The target is COB04_16775, a UPF0235 family protein from Gammaproteobacteria.

Target sequence: MSDFFSWHDSDLILNCHIQANAKSTEIIGLHGNAVKIRIAALPSQGKANVALVTHLATEFGVRKNQVSLLSGHTNKRKRFKIDQPQKIPSPLSTLIKIK

The starting design is a 94-residue minibinder: SLKLYKLLSEEERKEFFRLTKNGEFSSDPAKLKSIKRLLARVAKILEREEGISYVVDAINFSNPEEGQDALRYFAPFFLSSRELAEIGGFDVNQ

Predicted starting complex, target first:
């Protein structure tokens, strides 16, 4: 069992480590027991959180209202819930299977 | 900006400020319920206005650090800079 994700029915829970103020937004891969995500947004937590929700929705093939911030509102370590993801983006696709 | 708009009534804002200034929310279930109710209202408005979905019930208020993180995030949407400086005593809430 992995510490970086879990399934609650069809909804995916991700533990993430966020690096703000990056050159581009991208899902990097595992960083310890979390998914490292670089985000091209200023470190303002409101802007970073909006950018994260938008990016995750696109990458997992869901609408923005299907992505919820569960914890870590001002913290680099954040937990997200993604309702019924339609796909799993690289590089996570080899580690997480829809089902 | 959503700052100081009537996201909460004056009475609710005063209650929120009192409940967070002296650390009382961390030890009293009724105060925690009041804080969650207030945060849920702000979160619902933010979902409509900003498109970010929040799940206030997923915040583990039994862990003071998680509760304080959430308060630090949400309070700027309805408290003035002076009020925010006064609740900056989060260090005393454990």
């Amino acid at each position: 069992m992995s510490d970086f994700f879990s399934w609650h029915d069809s909804d995916l829970i991700l533990n993430c480590h966020i690096q703000a103020n990056a050159k581009s937004t991208e899902i990097i891969g595992l960083h310890g027991n979390a998914v490292k995500i670089r985000i091209a947004a200023l470190p303002s937590q409101g802007k970073a959180n909006v950018a994260l929700v938008t990016h995750l929705a696109t990458e997992f093939g869901v609408r923005k209202n299907q992505v919820s911030l569960l914890s870590g509102h001002t913290n680099k370590r954040k937990r997200f819930k993604i309702d019924q993801p339609q796909k799993i983006p690289s590089p996570l696709s080899t580690l997480i299977k829809i089902k | 900006s959503l700052k100081l708009y009537k996201l909460l009534s004056e009475e609710e804002r005063k209650e929120f400020f009192r409940l967070t200034k002296n650390g009382e929310f961390s030890s009293d279930p009724a105060k925690l319920k009041s804080i969650k109710r207030l945060l849920a209202r702000v979160a619902k408005i933010l979902e409509r206005e900003e498109g970010i979905s929040y799940v206030v019930d997923a915040i583990n208020f039994s862990n003071p650090e998680e509760g304080q993180d959430a308060l630090r995030y949400f309070a700027p949407f309805f408290l003035s800079s002076r009020e925010l400086a006064e609740i900056g005593g989060f260090d005393v809430n454990q």

The site spans a target strand carrying S68, L69 and L70, the following loop from G72 to N75, and a neighboring helix bearing Q45, N49 and V50. The binder meets it with a loop (I52 to I59) and its fourth helix. Every structure and binding outcome here is computed; none is measured. Each round makes swaps in the template, the best binder so far.

## Round 1

Y54R/V55N/I59K is predicted to bind more weakly than the starting design. In the template, Y54 and I59 rest against target H73, and V55 against target L70. The variant cannot be placed reliably, perhaps because three largely nonpolar contacts become polar or charged.

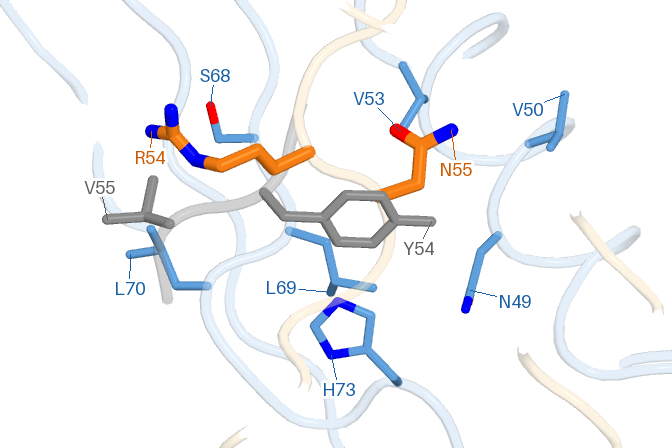
Y54R and V55N near target L69, L70 and H73, with old side chains in gray, new ones in orange and target residues in blue. In every panel, a dashed line is a polar contact in that particular model; the text follows the consensus of the predictions, so the two can differ.

## Round 2

A58K/E66N/F74L gives a predicted loss. Binder A58 sits against target L70, F74 meets target H73, and E66 only grazes target S71. No clear binding mode emerges. Lysine may fit poorly where a methyl group sat, though the other swaps could matter as much.

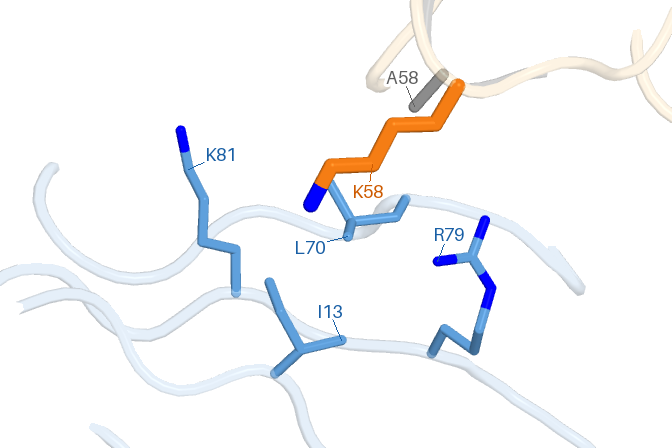
A58K, overlaid on the template's pose, with target L70, R79 and K81.

## Round 3

With A58V/D69K/F74H, predicted binding weakens. Binder D69 hydrogen-bonds to the backbone of target H73 and T74, and to the T74 side chain. Lysine cannot accept such bonds, a plausible reason for the uncertain pose, although the contacts with target L70 and H73 are also altered.

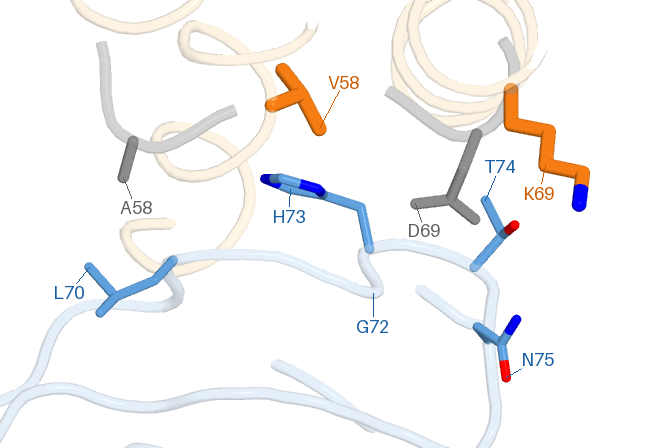
D69K and A58V on the template's pose, beside target L70 and G72 to N75.

## Round 4

F25Y/S53D/P64A is a predicted loss. Only S53 has steady target contacts, hydrogen-bonding to target S68 and pairing backbones with target L69. Aspartate may disturb this strand-like pairing, but the variant yields no dependable complex to check.

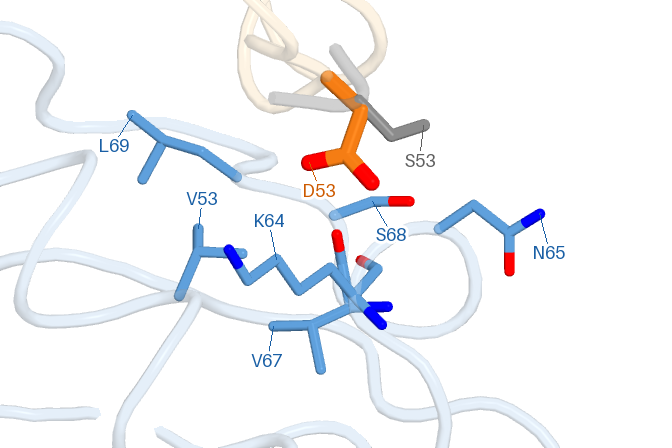
S53D, superimposed on the template's pose, near target S68 and L69.

## Round 5

I52V/Y54L/I59T is predicted to bind more weakly. Binder I52 lies on target N49 and V50, while Y54 and I59 touch target H73. All three side chains shrink, which may leave too little buried surface to fix the pose.

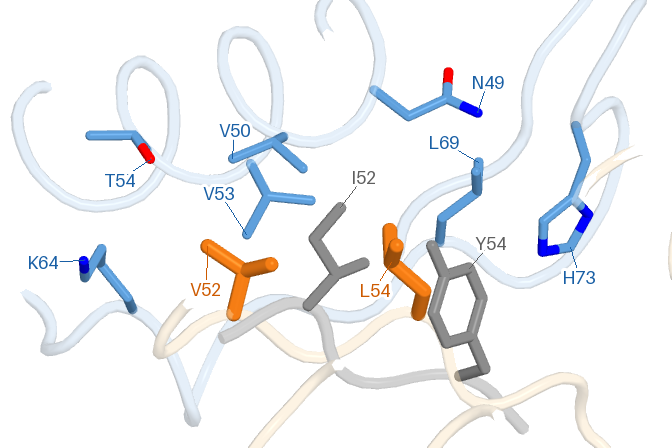
I52V and Y54L with target N49, V50 and H73.

## Round 6

L4I/L7K/E15K is predicted to bind far more tightly and becomes the template. These positions, in the binder's first two helices, have no lasting target contact before or after. Elsewhere, binder Y54 gains a hydrogen bond to target N49, V55 pairs backbones with target L69, and Y73 reaches target G46. The effect is presumably indirect, through the binder's fold or charge, and no single swap can be credited.

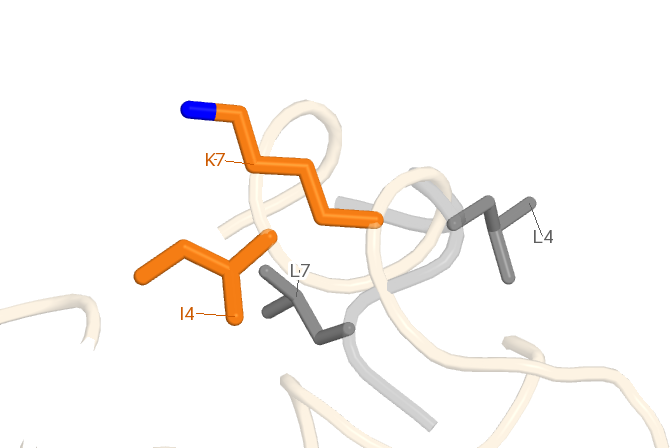
L4I and L7K, with the old binder laid onto the new pose and no target residue close enough to draw.

## Round 7

Y54G/E66Q/Y73R brings a large predicted loss, leaving the placement unresolved. Both binder tyrosines go: Y54 touches target N49, L69 and H73, and Y73 covers target Q45, G46, H73 and T74. Glutamine also cannot keep the salt bridge that E66 now makes with target R79.

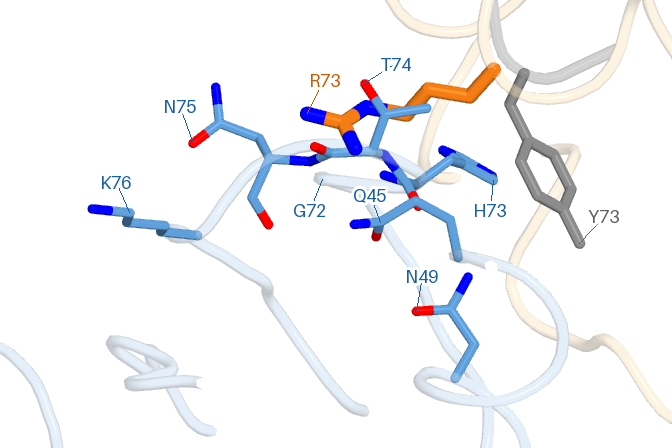
Y73R on the template's pose, near target Q45, H73 and T74.

## Round 8

S53Q/E65W/E66L is predicted to bind much more weakly. Binder E65 and E66 form salt bridges with target R77 and R79, and hydrophobic replacements offer those arginines no countercharge. That may explain the lack of a settled pose, though the serine bonded to target S68 is also gone.

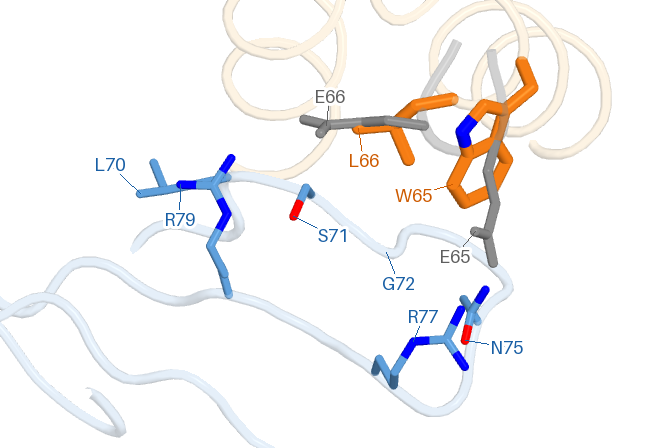
E66L and E65W, overlaid on the template's pose, with target S71, R77 and R79.

## Round 9

Predicted binding falls steeply with V55E/E65Q/F74M. The swaps put a charge against target L70, neutralize the partner of target R77, and take an aromatic ring from target H73. Any of these could account for the ill-defined complex.

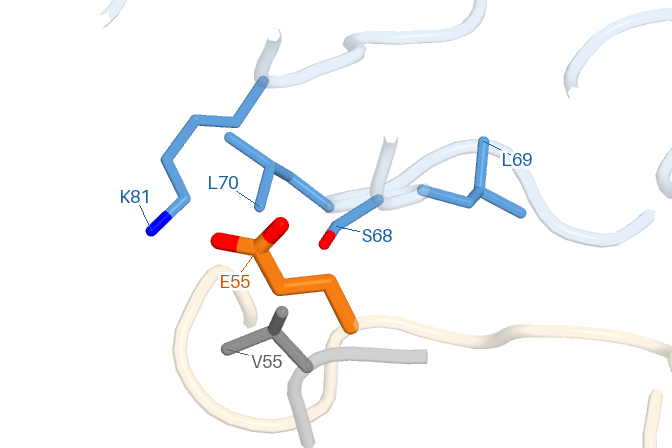
V55E on the template's pose, beside target S68, L70 and K81.

## Round 10

E50Q/I59Q produces a large predicted loss and no trustworthy pose. Binder E50 merely brushes target V50 and K64, whereas I59 rests on target H73. Losing that hydrophobic contact is one candidate cause, and losing an acid near target lysines is another.

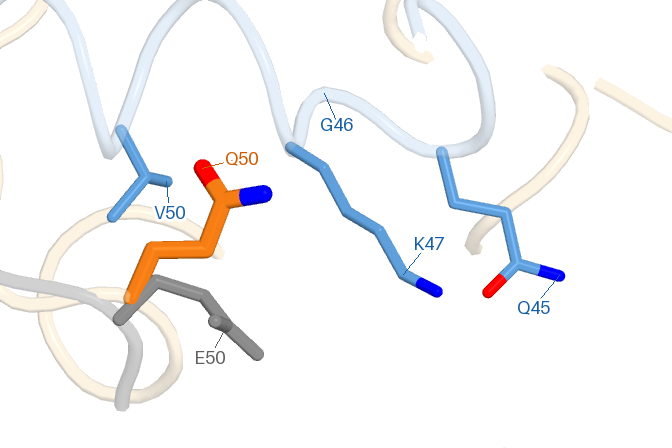
E50Q near target K47 and V50.

## Round 11

S53D/N60E/E66D is predicted to bind far more weakly, and its position on the target is uncertain. Aspartate again replaces the serine facing target S68, while N60 has no stable contact to lose. Binder D66 keeps its charge but may be too short to reach target R79.

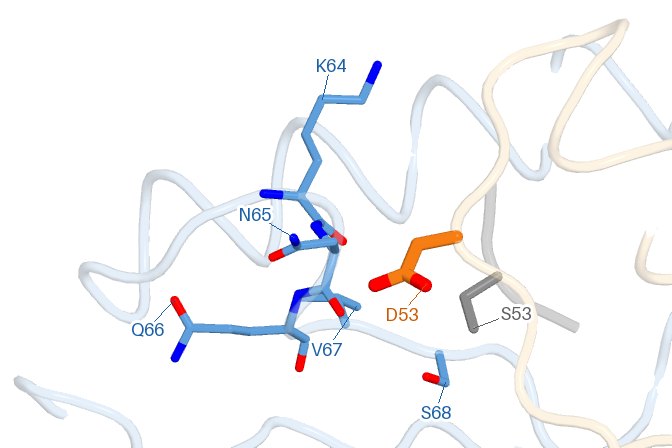
S53D, superimposed on the template's pose, with target N65, V67 and S68.

## Round 12

For I52L/I59Y/A70S, the predicted loss is large. Binder I52 fits against target N49, V50 and V53, while I59 and, marginally, A70 meet target H73. No reliable pose results, suggesting that shape matters here as well as hydrophobicity.

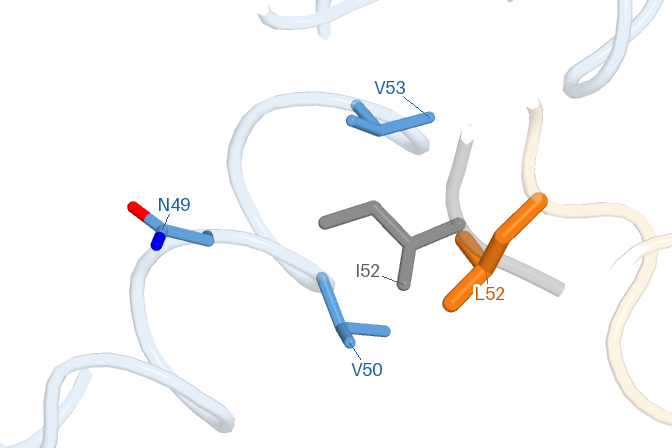
I52L against target N49, V50 and V53.

## Round 13

D69H/Y73S is predicted to bind much more weakly. In the template, D69 hydrogen-bonds to the target backbone from H73 to N75, and Y73 spans the target's loop and helix. Removing both the carboxylate and the ring probably undoes this anchor, and the variant has no well-defined placement.

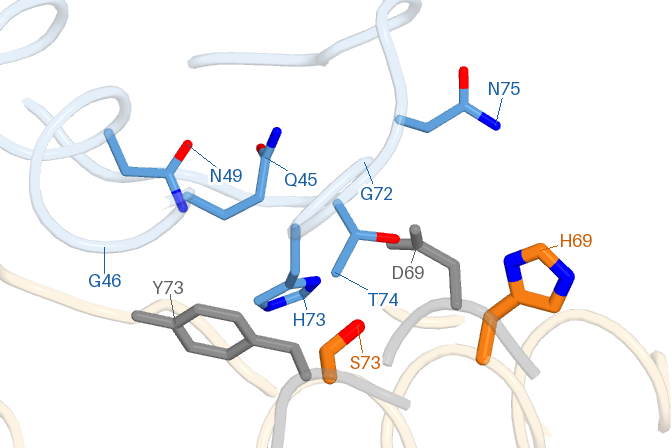
Y73S and D69H on the template's pose, with target Q45, G46 and G72 to N75.

## Round 14

E47Y/V55R/G88P gives a predicted gain and is the new template. Binder Y47 makes a fresh contact with target N65, while P88, like the glycine before it, stays off the interface. R55 keeps valine's backbone pairing with target L69 and its contact with L70, and adds target S68, probably through its longer side chain. The gain comes despite R55 lying near the like charge of target K81 and binder S53 losing its hydrogen bond to target S68.

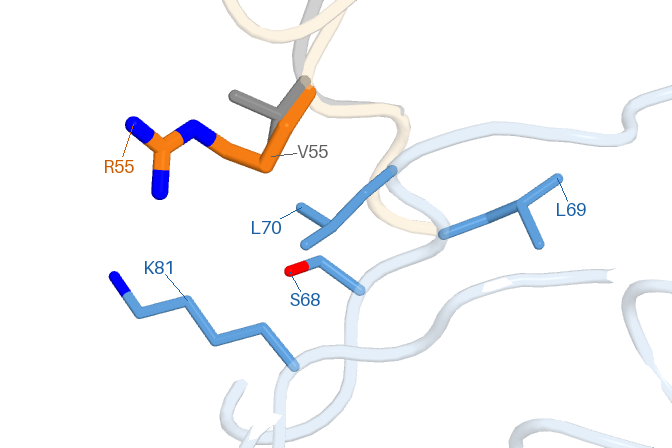
V55R with target S68, L69, L70 and K81.

## Round 15

S34L/S53I is predicted to bind more tightly, and both swaps carry forward. Position 34 makes no steady contact either way. Binder I53 retains the backbone pairing with target L69 and contact with S68, and now touches target N65, which binder Y47 leaves. The salt bridge from binder E66 to target R79 reappears. Isoleucine favors extended backbones and may suit this pairing, though its effect is not isolated.

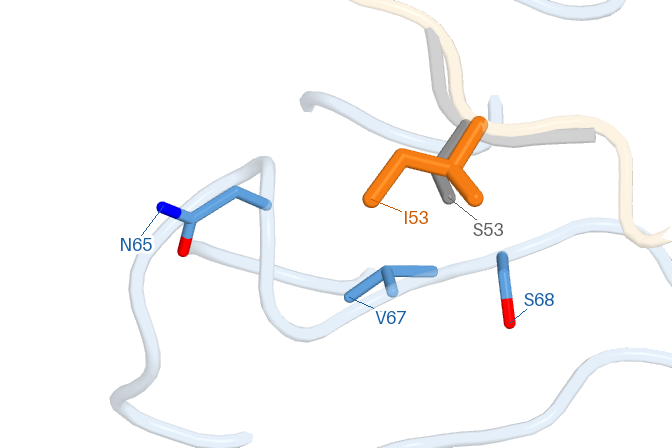
S53I beside target N65, V67 and S68.

## Round 16

I53M/I59L/Y73M leads to a large predicted loss. The swaps stay hydrophobic, but replace branched or aromatic shapes against target N65, S68, H73 and T74. The new side chains may fit less snugly, as no convincing complex forms.

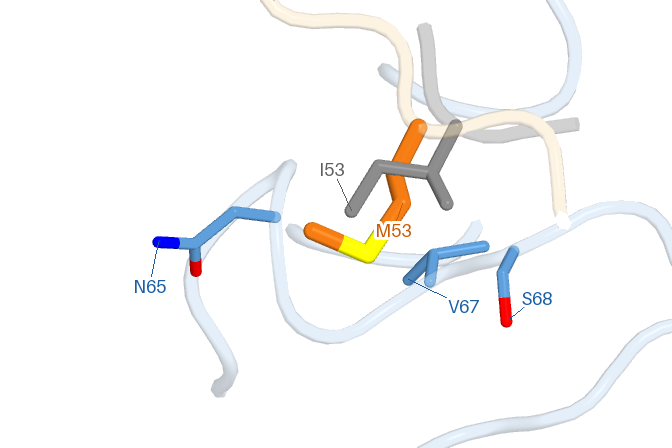
I53M near target N65, V67 and S68.

## Round 17

T20I/L32V leaves predicted binding about the same, so the template stays. Neither position holds a target contact before or after. Binder E66 loses its salt bridge to target R79, suggesting that this pair is not essential on its own.

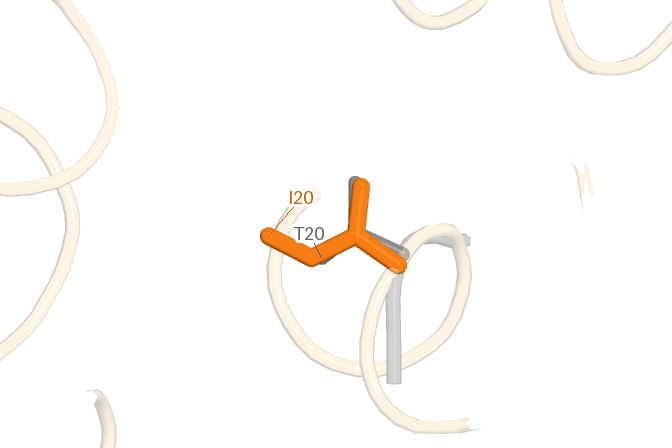
T20I, with no target residue near enough to draw.

## Round 18

I53L/D69G/R72M is predicted to bind far more weakly. Binder D69 and R72 both hydrogen-bond to target T74, and neither new side chain can substitute well. Glycine may also loosen the helix, while leucine reshapes the contact with target N65 and S68. The pose is left undetermined.

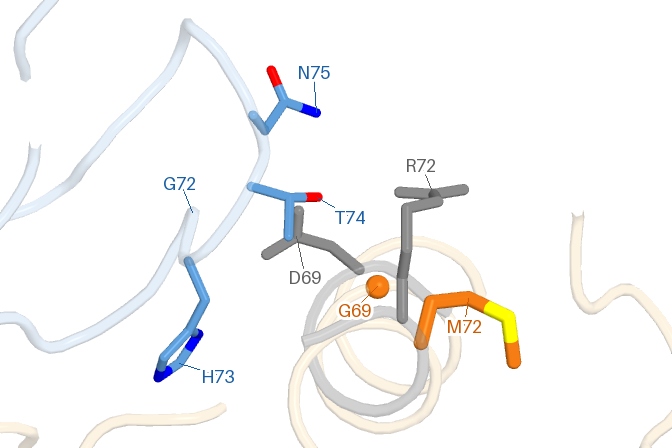
D69G and R72M, overlaid on the template's pose, with target G72 to N75.

## Round 19

I52V/I53V/Y73E ends in a large predicted loss. The valines trim the side chains that meet target V50, N65 and S68, and glutamate replaces the ring over target Q45 and H73. Reduced packing may be why the variant cannot be placed with confidence.

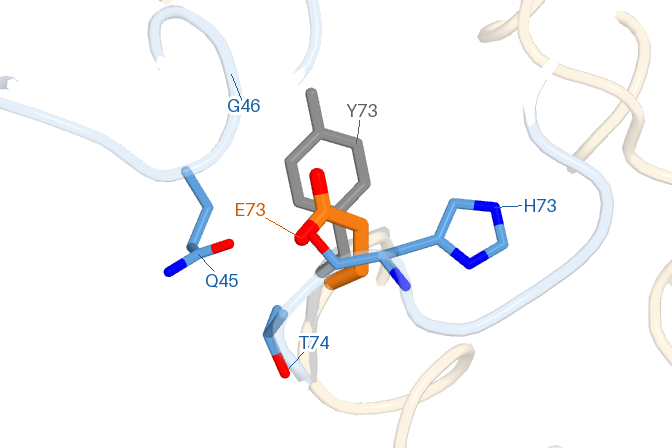
Y73E on the template's pose, near target Q45, G46, H73 and T74.

## The final design

The best design comes from round 15 and carries L4I/L7K/E15K/S34L/E47Y/S53I/V55R/G88P. It is predicted to bind far more tightly than the start, with a confidently modelled interface.

Final sequence: SLKIYKKLSEEERKKFFRLTKNGEFSSDPAKLKLIKRLLARVAKILYREEGIIYRVDAINFSNPEEGQDALRYFAPFFLSSRELAEIPGFDVNQ

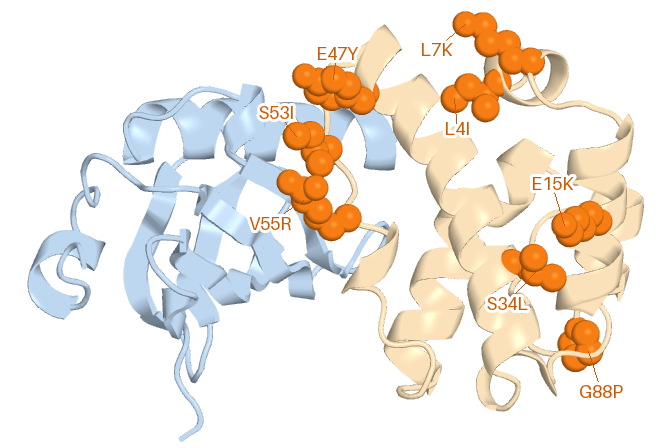
The final complex, with the target in pale blue, the binder in pale orange and side chains changed from the start as orange spheres.

## What the target wants

The predictions favor a binder loop that pairs backbones with target L69 through positions 53 and 55, best with isoleucine and arginine among the combinations tried. Around it, they favor I52 on the target helix, Y54 bonded to target N49, a small A58 against target L70, and I59 against target H73.

On the binder's fourth helix, they favor D69 accepting hydrogen bonds from the target loop, R72 bonded to target T74, and aromatic Y73 and F74 against target H73. Binder glutamates 50, 65 and 66 complement target K47, R77 and R79.

Avoid removing the D69 carboxylate, stripping the aromatic rings, or replacing I52 or I59, even with similar residues: every variant doing so is a predicted loss. Swaps always come in groups, so these preferences are inferences. Positions away from the site also deserve attention, since the largest predicted gain comes from there.